# Designing a nanobody against muconolactone delta-isomerase

The target is muconolactone delta-isomerase from Chitinophagaceae.

Target sequence: MKKFQAVIHFTMDDSFMNLIPSHRTYINYLINKKIVDSYAVSMESRTVWITINAESKTEADKYLAKSPLYRYWSYHIEELVVYDGQLFRLPTVQYN

Starting nanobody, numbered sequentially along the chain: EVQLVESGGGLVQPGGSLRLSCAASGVTFSTGLMGWFRQAPGKGREFVATHNINGDFPRTNYADSVKGRFTISRDNAGNSVYLQMNSLRAEDTAVYYCLFQPRGYGPGAPAYDYWGQGTQVTVSS

Folding the sequences together gives this model.
């Protein structure tokens, strides 16, 4: 099992907001299965950062392709050799 | 400088066909998100079809309203993206826009979207 960082840029249309609940349901499912370690979104550059546990880039890509928002995404995926943070060290305050 | 120019729009009767083209200069349609959105009078822009080249397996996505009738493609050199529109209906009337969003490593800042000027498609009997 390896760890991958997806860096995702997105465009939007009028229907984008309607798809967010189903997208978040999917992301929450991946987090609960420990497939996704972190999920962050910035509107400054319309960027999503997703950290994925998978055996390969191909498997990580398959998880991303199932998102309801996939049609709005361009991204690349990099394998990580170091991933650390407060969520792995302390009883946590949940972030969304 | 980067430009996307759409062509191939026009007036067509219901059931007819059109082929839209989007020519790129200053950039090639290599990786990232590329495709077509449309805007009908009095409405916002809506997704039509995209081709996503983000990993080893390119993927194609269509809005439910056009699935089975429209086909997105591109040339091998990445100079143009196409939309073949068959079985056209009155509700397909819109300005059609070409989009390219490179994977954040192209010219300019991350999350940079390139849009064309649009081409009018009118489906009327």
């Amino acid at each position: 099992m390896k760890k991958f960082q997806a860096v995702i840029h997105f465009t939007m249309d009028d229907s984008f907001m309607n798809l967010i609940p189903s997208h978040r349901t999917y992301i929450n499912y991946l987090i609960n299965k420990k497939i996704v370690d972190s999920y962050a979104v910035s509107m400054e550059s319309r960027t999503v950062w997703i950290t994925i546990n998978a055996e390969s880039k191909t498997e990580a890509d398959k998880y991303l392709a199932k998102s309801p928002l996939y049609r709005y995404w361009s991204y690349h995926i990099e394998e990580l050799v170091v991933y650390d943070g407060q969520l792995f060290r302390l009883p946590t305050v949940q972030y969304n | 400088e980067v430009q996307l120019v759409e062509s191939g729009g026009g007036l067509v009767q219901p059931g007819g066909s059109l082929r839209l083209s989007c020519a790129a200069s200053g950039v090639t349609f290599s990786t990232g998100l590329m495709g077509w959105f449309r805007q009908a009078p009095g409405k916002g822009r809506e997704f039509v079809a995209t081709h996503n080249i983000n990993g080893d397996f390119p993927r194609t996505n269509y809005a439910d309203s056009v699935k089975g009738r429209f086909t997105i493609s591109r040339d091998n050199a990445g100079n143009s993206v196409y939309l073949q529109m068959n079985s056209l209906r009155a509700e397909d009337t819109a300005v059609y826009y070409c989009l390219f969003q490179p994977r954040g490593y192209g010219p300019g800042a991350p999350a940079y979207d390139y849009w064309g000027q649009g081409t009018q498609v009118t489906v009327s009997s």

All structures and binding effects described here are predicted by computation, and none has been measured.

## 1. L33I

L33I is expected to hurt binding badly. In the starting binder, Leu33 of CDR1 rests against the target's Tyr72 and Trp73, but with isoleucine no reliable binding pose emerges. The two residues are isomers, so shape is the likely issue: isoleucine branches closer to the backbone. The starting design remains the current lead.

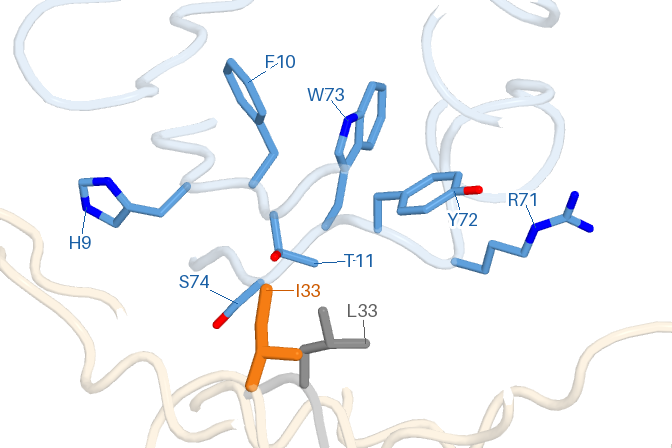
L33I near the target's Arg71, Tyr72, Trp73 and Ser74, with the old side chain gray, the new one orange and target residues blue. Dashes in these pictures mark polar contacts in a single prediction; a bond that most other predictions lack is treated as absent in the text.

## 2. P110A

For P110A, predicted binding is essentially unchanged. Pro110 in CDR3 only grazes the target's His9 and Ser45, and alanine makes no lasting contact, so there seems to be little to lose. The mutation is not kept.

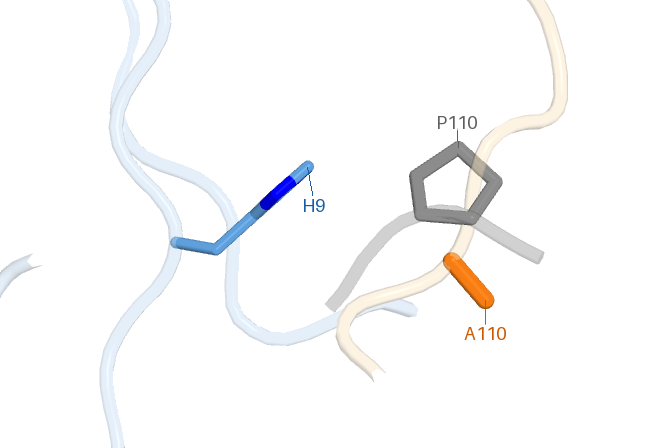
P110A with the target's His9.

## 3. Q101L+D113N

Together, the CDR3 mutations Q101L+D113N are expected to help. Like glutamine, Leu101 lies against the target's His9, Phe10 and Ser74, and it hydrogen-bonds to Ser74 through its backbone. Asn113 gives up aspartate's hydrogen bond to target Thr11 and salt bridge to Arg46, leaving only glancing contacts. Elsewhere, binder Phe57 reaches target Asp61, and binder Arg103 gains a backbone hydrogen bond to Ser74.

A nonpolar side chain may suit the partly aromatic surface around position 101, but this candidate cannot separate the two effects. It becomes the current lead.

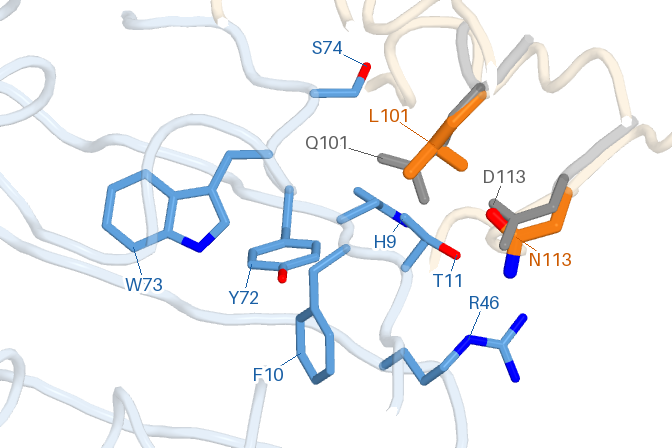
Q101L+D113N among the target's His9, Phe10, Thr11, Arg46 and Ser74.

## 4. L101F

L101F is expected to hurt. Phenylalanine keeps leucine's contacts and extends to the target's Thr11, while binder Leu99 loses its own contact with that residue. The larger ring may crowd its neighbour. Leu101 stays.

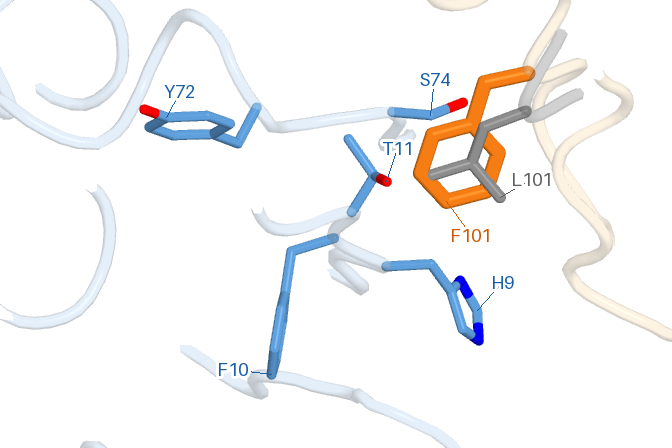
L101F beside the target's His9, Phe10, Thr11 and Ser74.

## 5. L33V

A large loss of binding is expected from L33V. In the current lead, Leu33 spans the target's Arg71, Tyr72, Trp73 and Ser74, whereas valine reaches only Trp73. Binder Phe57 also loses target Asp61. Shorter and branched near the backbone, valine apparently cannot fill leucine's space, and it is discarded.

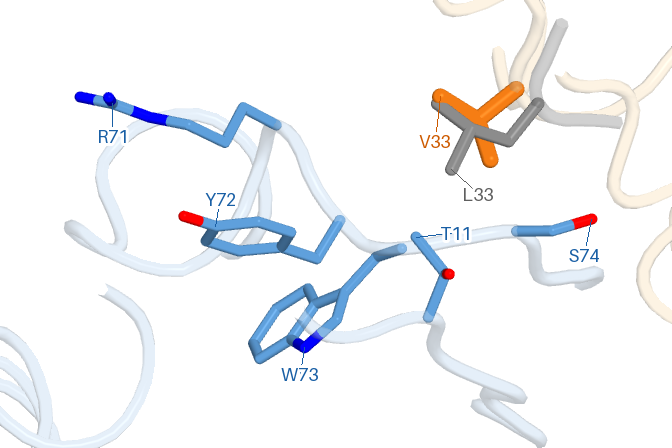
L33V facing the target's Arg71, Tyr72, Trp73 and Ser74.

## 6. A111P

A111P is expected to help, and this candidate becomes the current lead. Alanine and proline at this CDR3 position both sit against the target's His9, so the contacts do not explain the gain. One possibility is that proline's ring, by restricting the backbone, holds the loop in a useful shape.

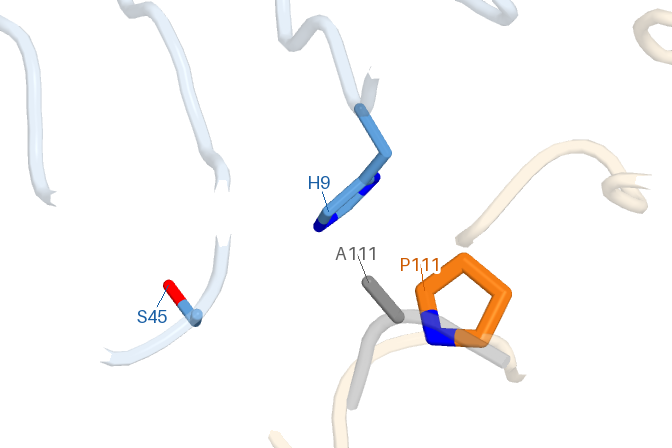
A111P near the target's His9 and Ser45.

## 7. P102I

With P102I, the expected effect is to hurt binding. Pro102 in CDR3 makes a backbone hydrogen bond to the target's Ser74, while isoleucine has no stable contact. Binder Pro110 also loses the contact it now has with target Ser45. Proline probably helps orient this stretch of backbone, and it is retained.

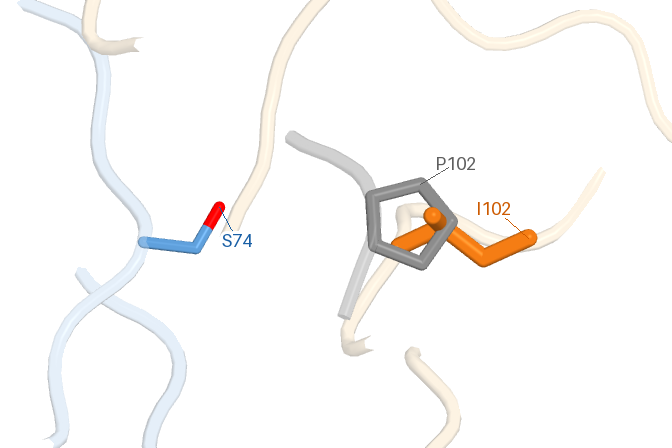
P102I with the target's Ser74.

## 8. R59H+P111Q

The pair R59H+P111Q is expected to hurt severely. In CDR2, Arg59 forms a salt bridge with the target's Asp61 and lies along Ala65 and Tyr70. Histidine, shorter and mostly uncharged, keeps the latter contacts and hydrogen-bonds to Tyr70, but loses the bridge. Gln111 still meets target His9, although binder Pro110 leaves Ser45. Binder Asp56 gains a hydrogen bond to target Thr58.

The lost charge pair, a looser CDR3 or both could be responsible. Neither mutation is kept.

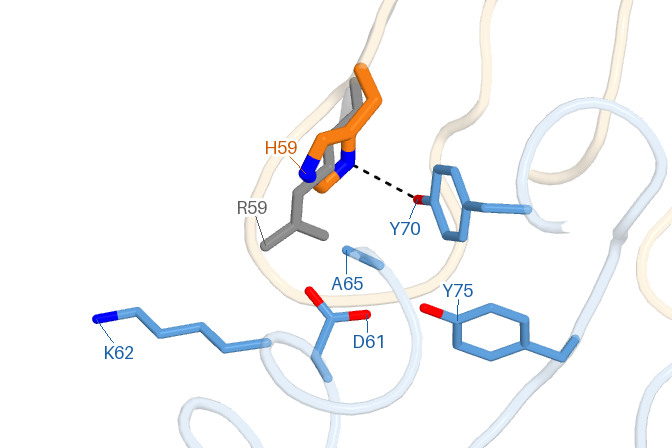
R59H near the target's Asp61, Ala65 and Tyr70.

## 9. L99M

L99M is expected to help. Methionine preserves this CDR3 position's contact with the target's Thr11, and binder Leu33 picks up a contact with target Arg71 that comes and goes between models. A flexible, unbranched side chain may let the neighbouring residues settle more closely. This candidate is now the current lead.

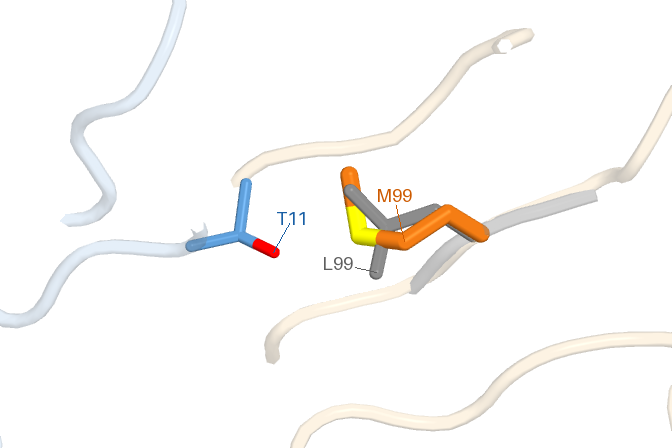
L99M against the target's Thr11.

## 10. L33F

L33F is expected to hurt greatly. Leucine's contacts along the target's Arg71 to Ser74 give way to a complex with no dependable pose. An aromatic ring might seem a natural partner for Tyr72 and Trp73, but the space appears to require leucine's particular shape. Leu33 remains.

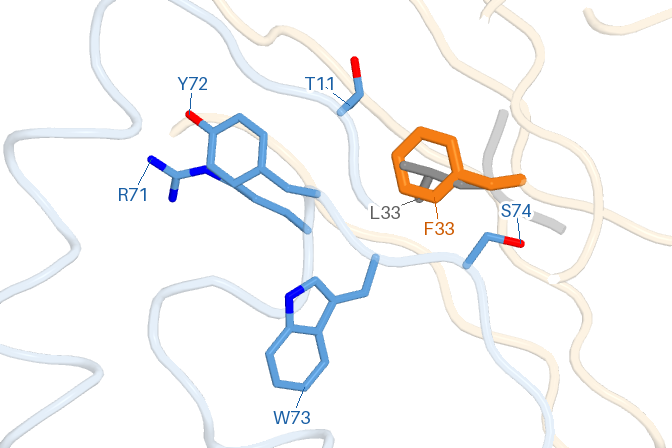
L33F beside the target's Arg71, Tyr72, Trp73 and Ser74.

## 11. N113D

Restoring the original residue with N113D is expected to make little difference. Asn113 by now hydrogen-bonds to the target's Thr11; aspartate does the same, rests against it and recovers the salt bridge to Arg46. Binder Leu101 gains contact with Thr11 as binder Phe37 loses it, and binder Arg45 adds a backbone hydrogen bond to target Asp14.

The salt bridge may merely repay the cost of removing water from its charges. The result also suggests that Q101L drove the gain in candidate 3, although the background has since changed. Asn113 stays.

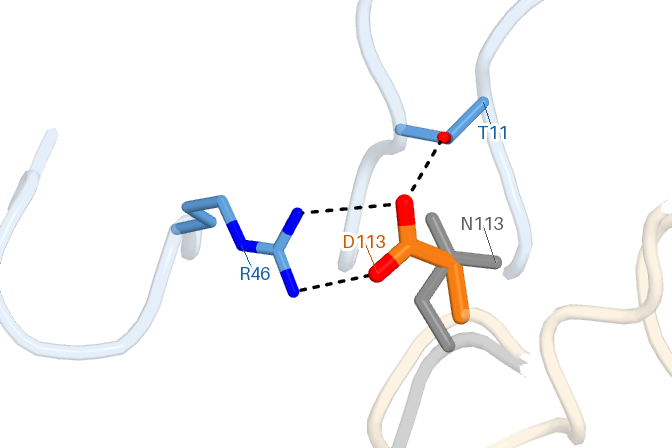
N113D with the target's Thr11 and Arg46.

## 12. G32A

G32A adds only a methyl group, yet is expected to hurt badly. Gly32 in CDR1 just brushes the target's Ser74, while alanine presses against it. Binder Leu101 loses target His9, and the backbone hydrogen bond between binder Arg45 and target Asp14 disappears. New contacts from binder Asp56 to target Thr58 and binder Phe57 to target Lys62 do not compensate. The methyl may wedge the partners into a different fit, so glycine is retained.

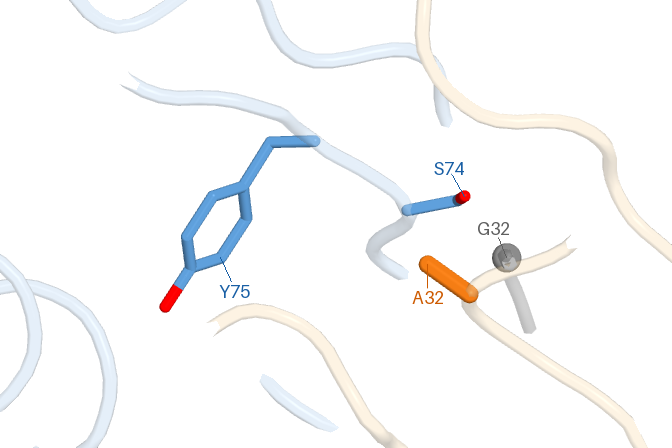
G32A next to the target's Ser74 and Tyr75.

## 13. F57G

Removing a CDR2 side chain with F57G is expected to hurt. Phe57 covers the target's helical residues Thr58 and Asp61, whereas glycine makes no persistent contact. Binder Asp56 comes to touch Thr58, but is presumably a poor substitute for the broad ring. The current lead stands.

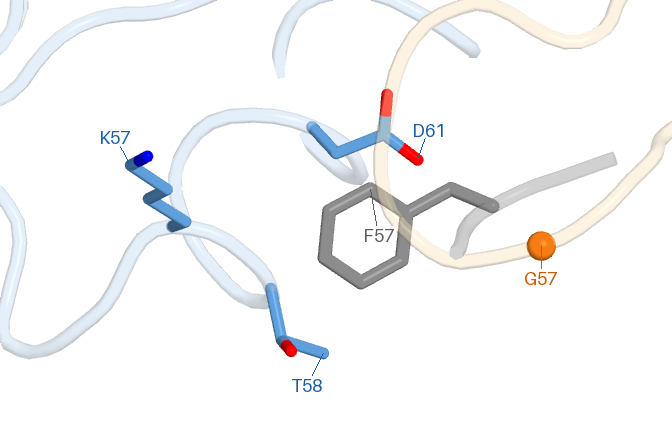
F57G near the target's Lys57, Thr58 and Asp61.

## 14. L101I+P111E

A steep fall in predicted binding follows L101I+P111E. Ile101 retains leucine's contacts and adds the target's Thr11, but Glu111 loses proline's hold on target His9. The binder also loses backbone hydrogen bonds from Arg45 to target Asp14 and from Gly104 to target His76, along with Pro110's contact with Ser45.

Altered branching at 101, or added charge and flexibility at 111, could unsettle CDR3. Their shares cannot be separated, and both mutations are dropped.

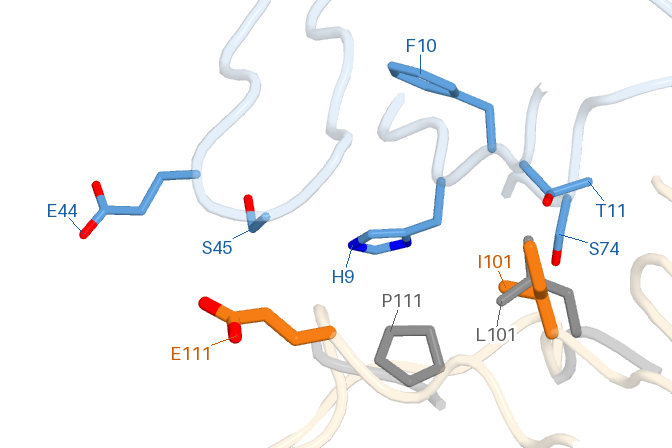
L101I+P111E among the target's His9, Phe10, Thr11, Glu44, Ser45 and Ser74.

## 15. N54W

N54W is expected to hurt. Asn54 in CDR2 lies against the target's Tyr75 and hydrogen-bonds to its backbone, while tryptophan finds no consistent partner. Binder Asn52 also loses its hydrogen bond to the backbone of target Tyr70, though binder Leu101 gains Thr11. A small amide seems better suited than a bulky ring to this target strand, and Asn54 stays.

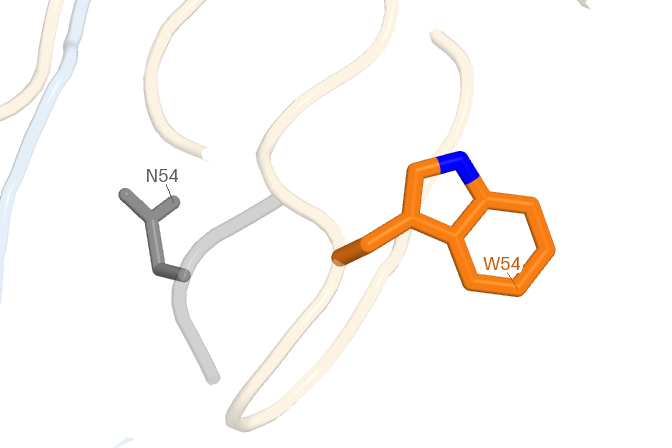
N54W with the old binder laid onto the new pose and no target residue close enough to be drawn.

## 16. P102L

P102L is expected to hurt considerably. Leucine loses proline's backbone hydrogen bond to the target's Ser74 and only skims that residue. The losses spread: binder Leu33, Phe37 and Phe47 part from target Arg71, Thr11 and Tyr72, respectively. As with isoleucine, a greasy side chain seems unable to replace proline's backbone constraint. Pro102 is kept.

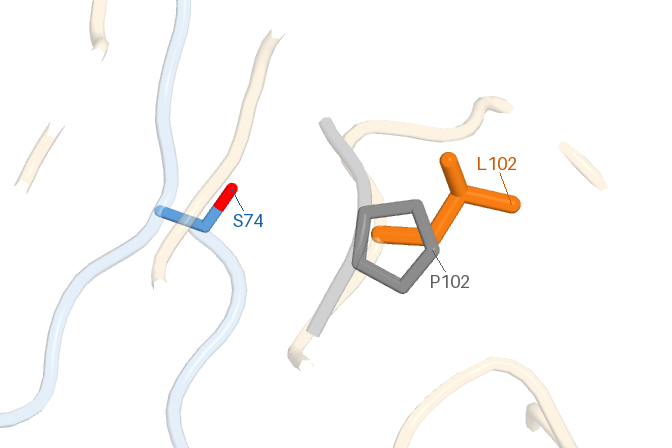
P102L with the target's Ser74.

## 17. L33D

L33D is expected to do major harm to binding. Leucine's contacts with the target's Arg71 to Ser74 are replaced by no trustworthy pose at all. Aspartate is shorter and would probably bury a charge against aromatic rings, adding to the fit problem seen with the other replacements. It is not adopted.

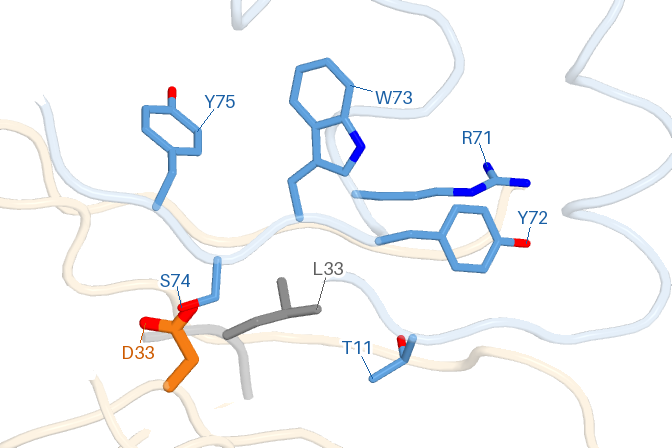
L33D near the target's Arg71, Tyr72, Trp73, Ser74 and Tyr75.

## What the predictions favor

The best design is candidate 9, which carries L99M+Q101L+A111P+D113N, all in CDR3. It is predicted to bind far better than the starting nanobody, with a confidently modelled interface.

Final sequence: EVQLVESGGGLVQPGGSLRLSCAASGVTFSTGLMGWFRQAPGKGREFVATHNINGDFPRTNYADSVKGRFTISRDNAGNSVYLQMNSLRAEDTAVYYCMFLPRGYGPGAPPYNYWGQGTQVTVSS

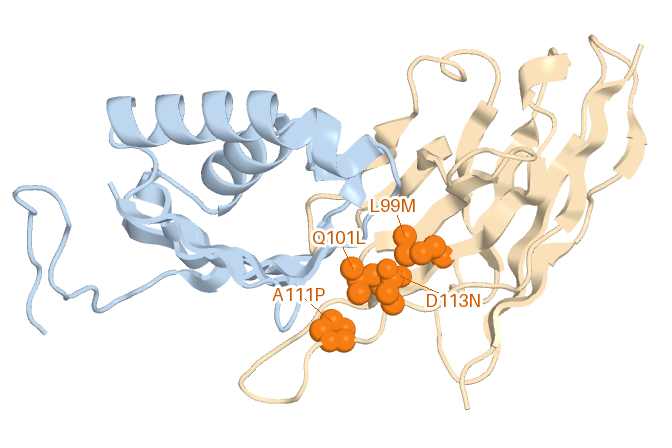
The final complex, with the target pale blue, the binder pale orange and side chains that differ from the start as orange spheres.

The target's stretch from Tyr70 to His76 carries much of the modelled interface. Against it, the predictions favor leucine at binder position 33, glycine at 32 and proline at 102. Small polar side chains at 50, 52 and 54 hydrogen-bond to the target backbone, while the binder's own backbone from 101 to 104 bonds to Ser74 and His76.

Around the target's His9 to Thr11, the preference is for moderately sized nonpolar residues: methionine at 99, leucine at 101 and proline at 111. Position 113 accepts asparagine or aspartate, and 110 tolerated alanine in the starting design. At the target's Thr58 and Asp61, the models favor keeping phenylalanine at 57 and, less certainly, arginine at 59. Framework Phe37 and Phe47 add aromatic contacts with target Tyr72, though neither was varied.

The predictions argue against reshaping or charging position 33, adding bulk at 32, 54 or 101, stripping the ring from 57, or replacing Pro102. Extra contacts alone are a poor guide, since this target appears to reward a close fit and a well-held CDR3 backbone.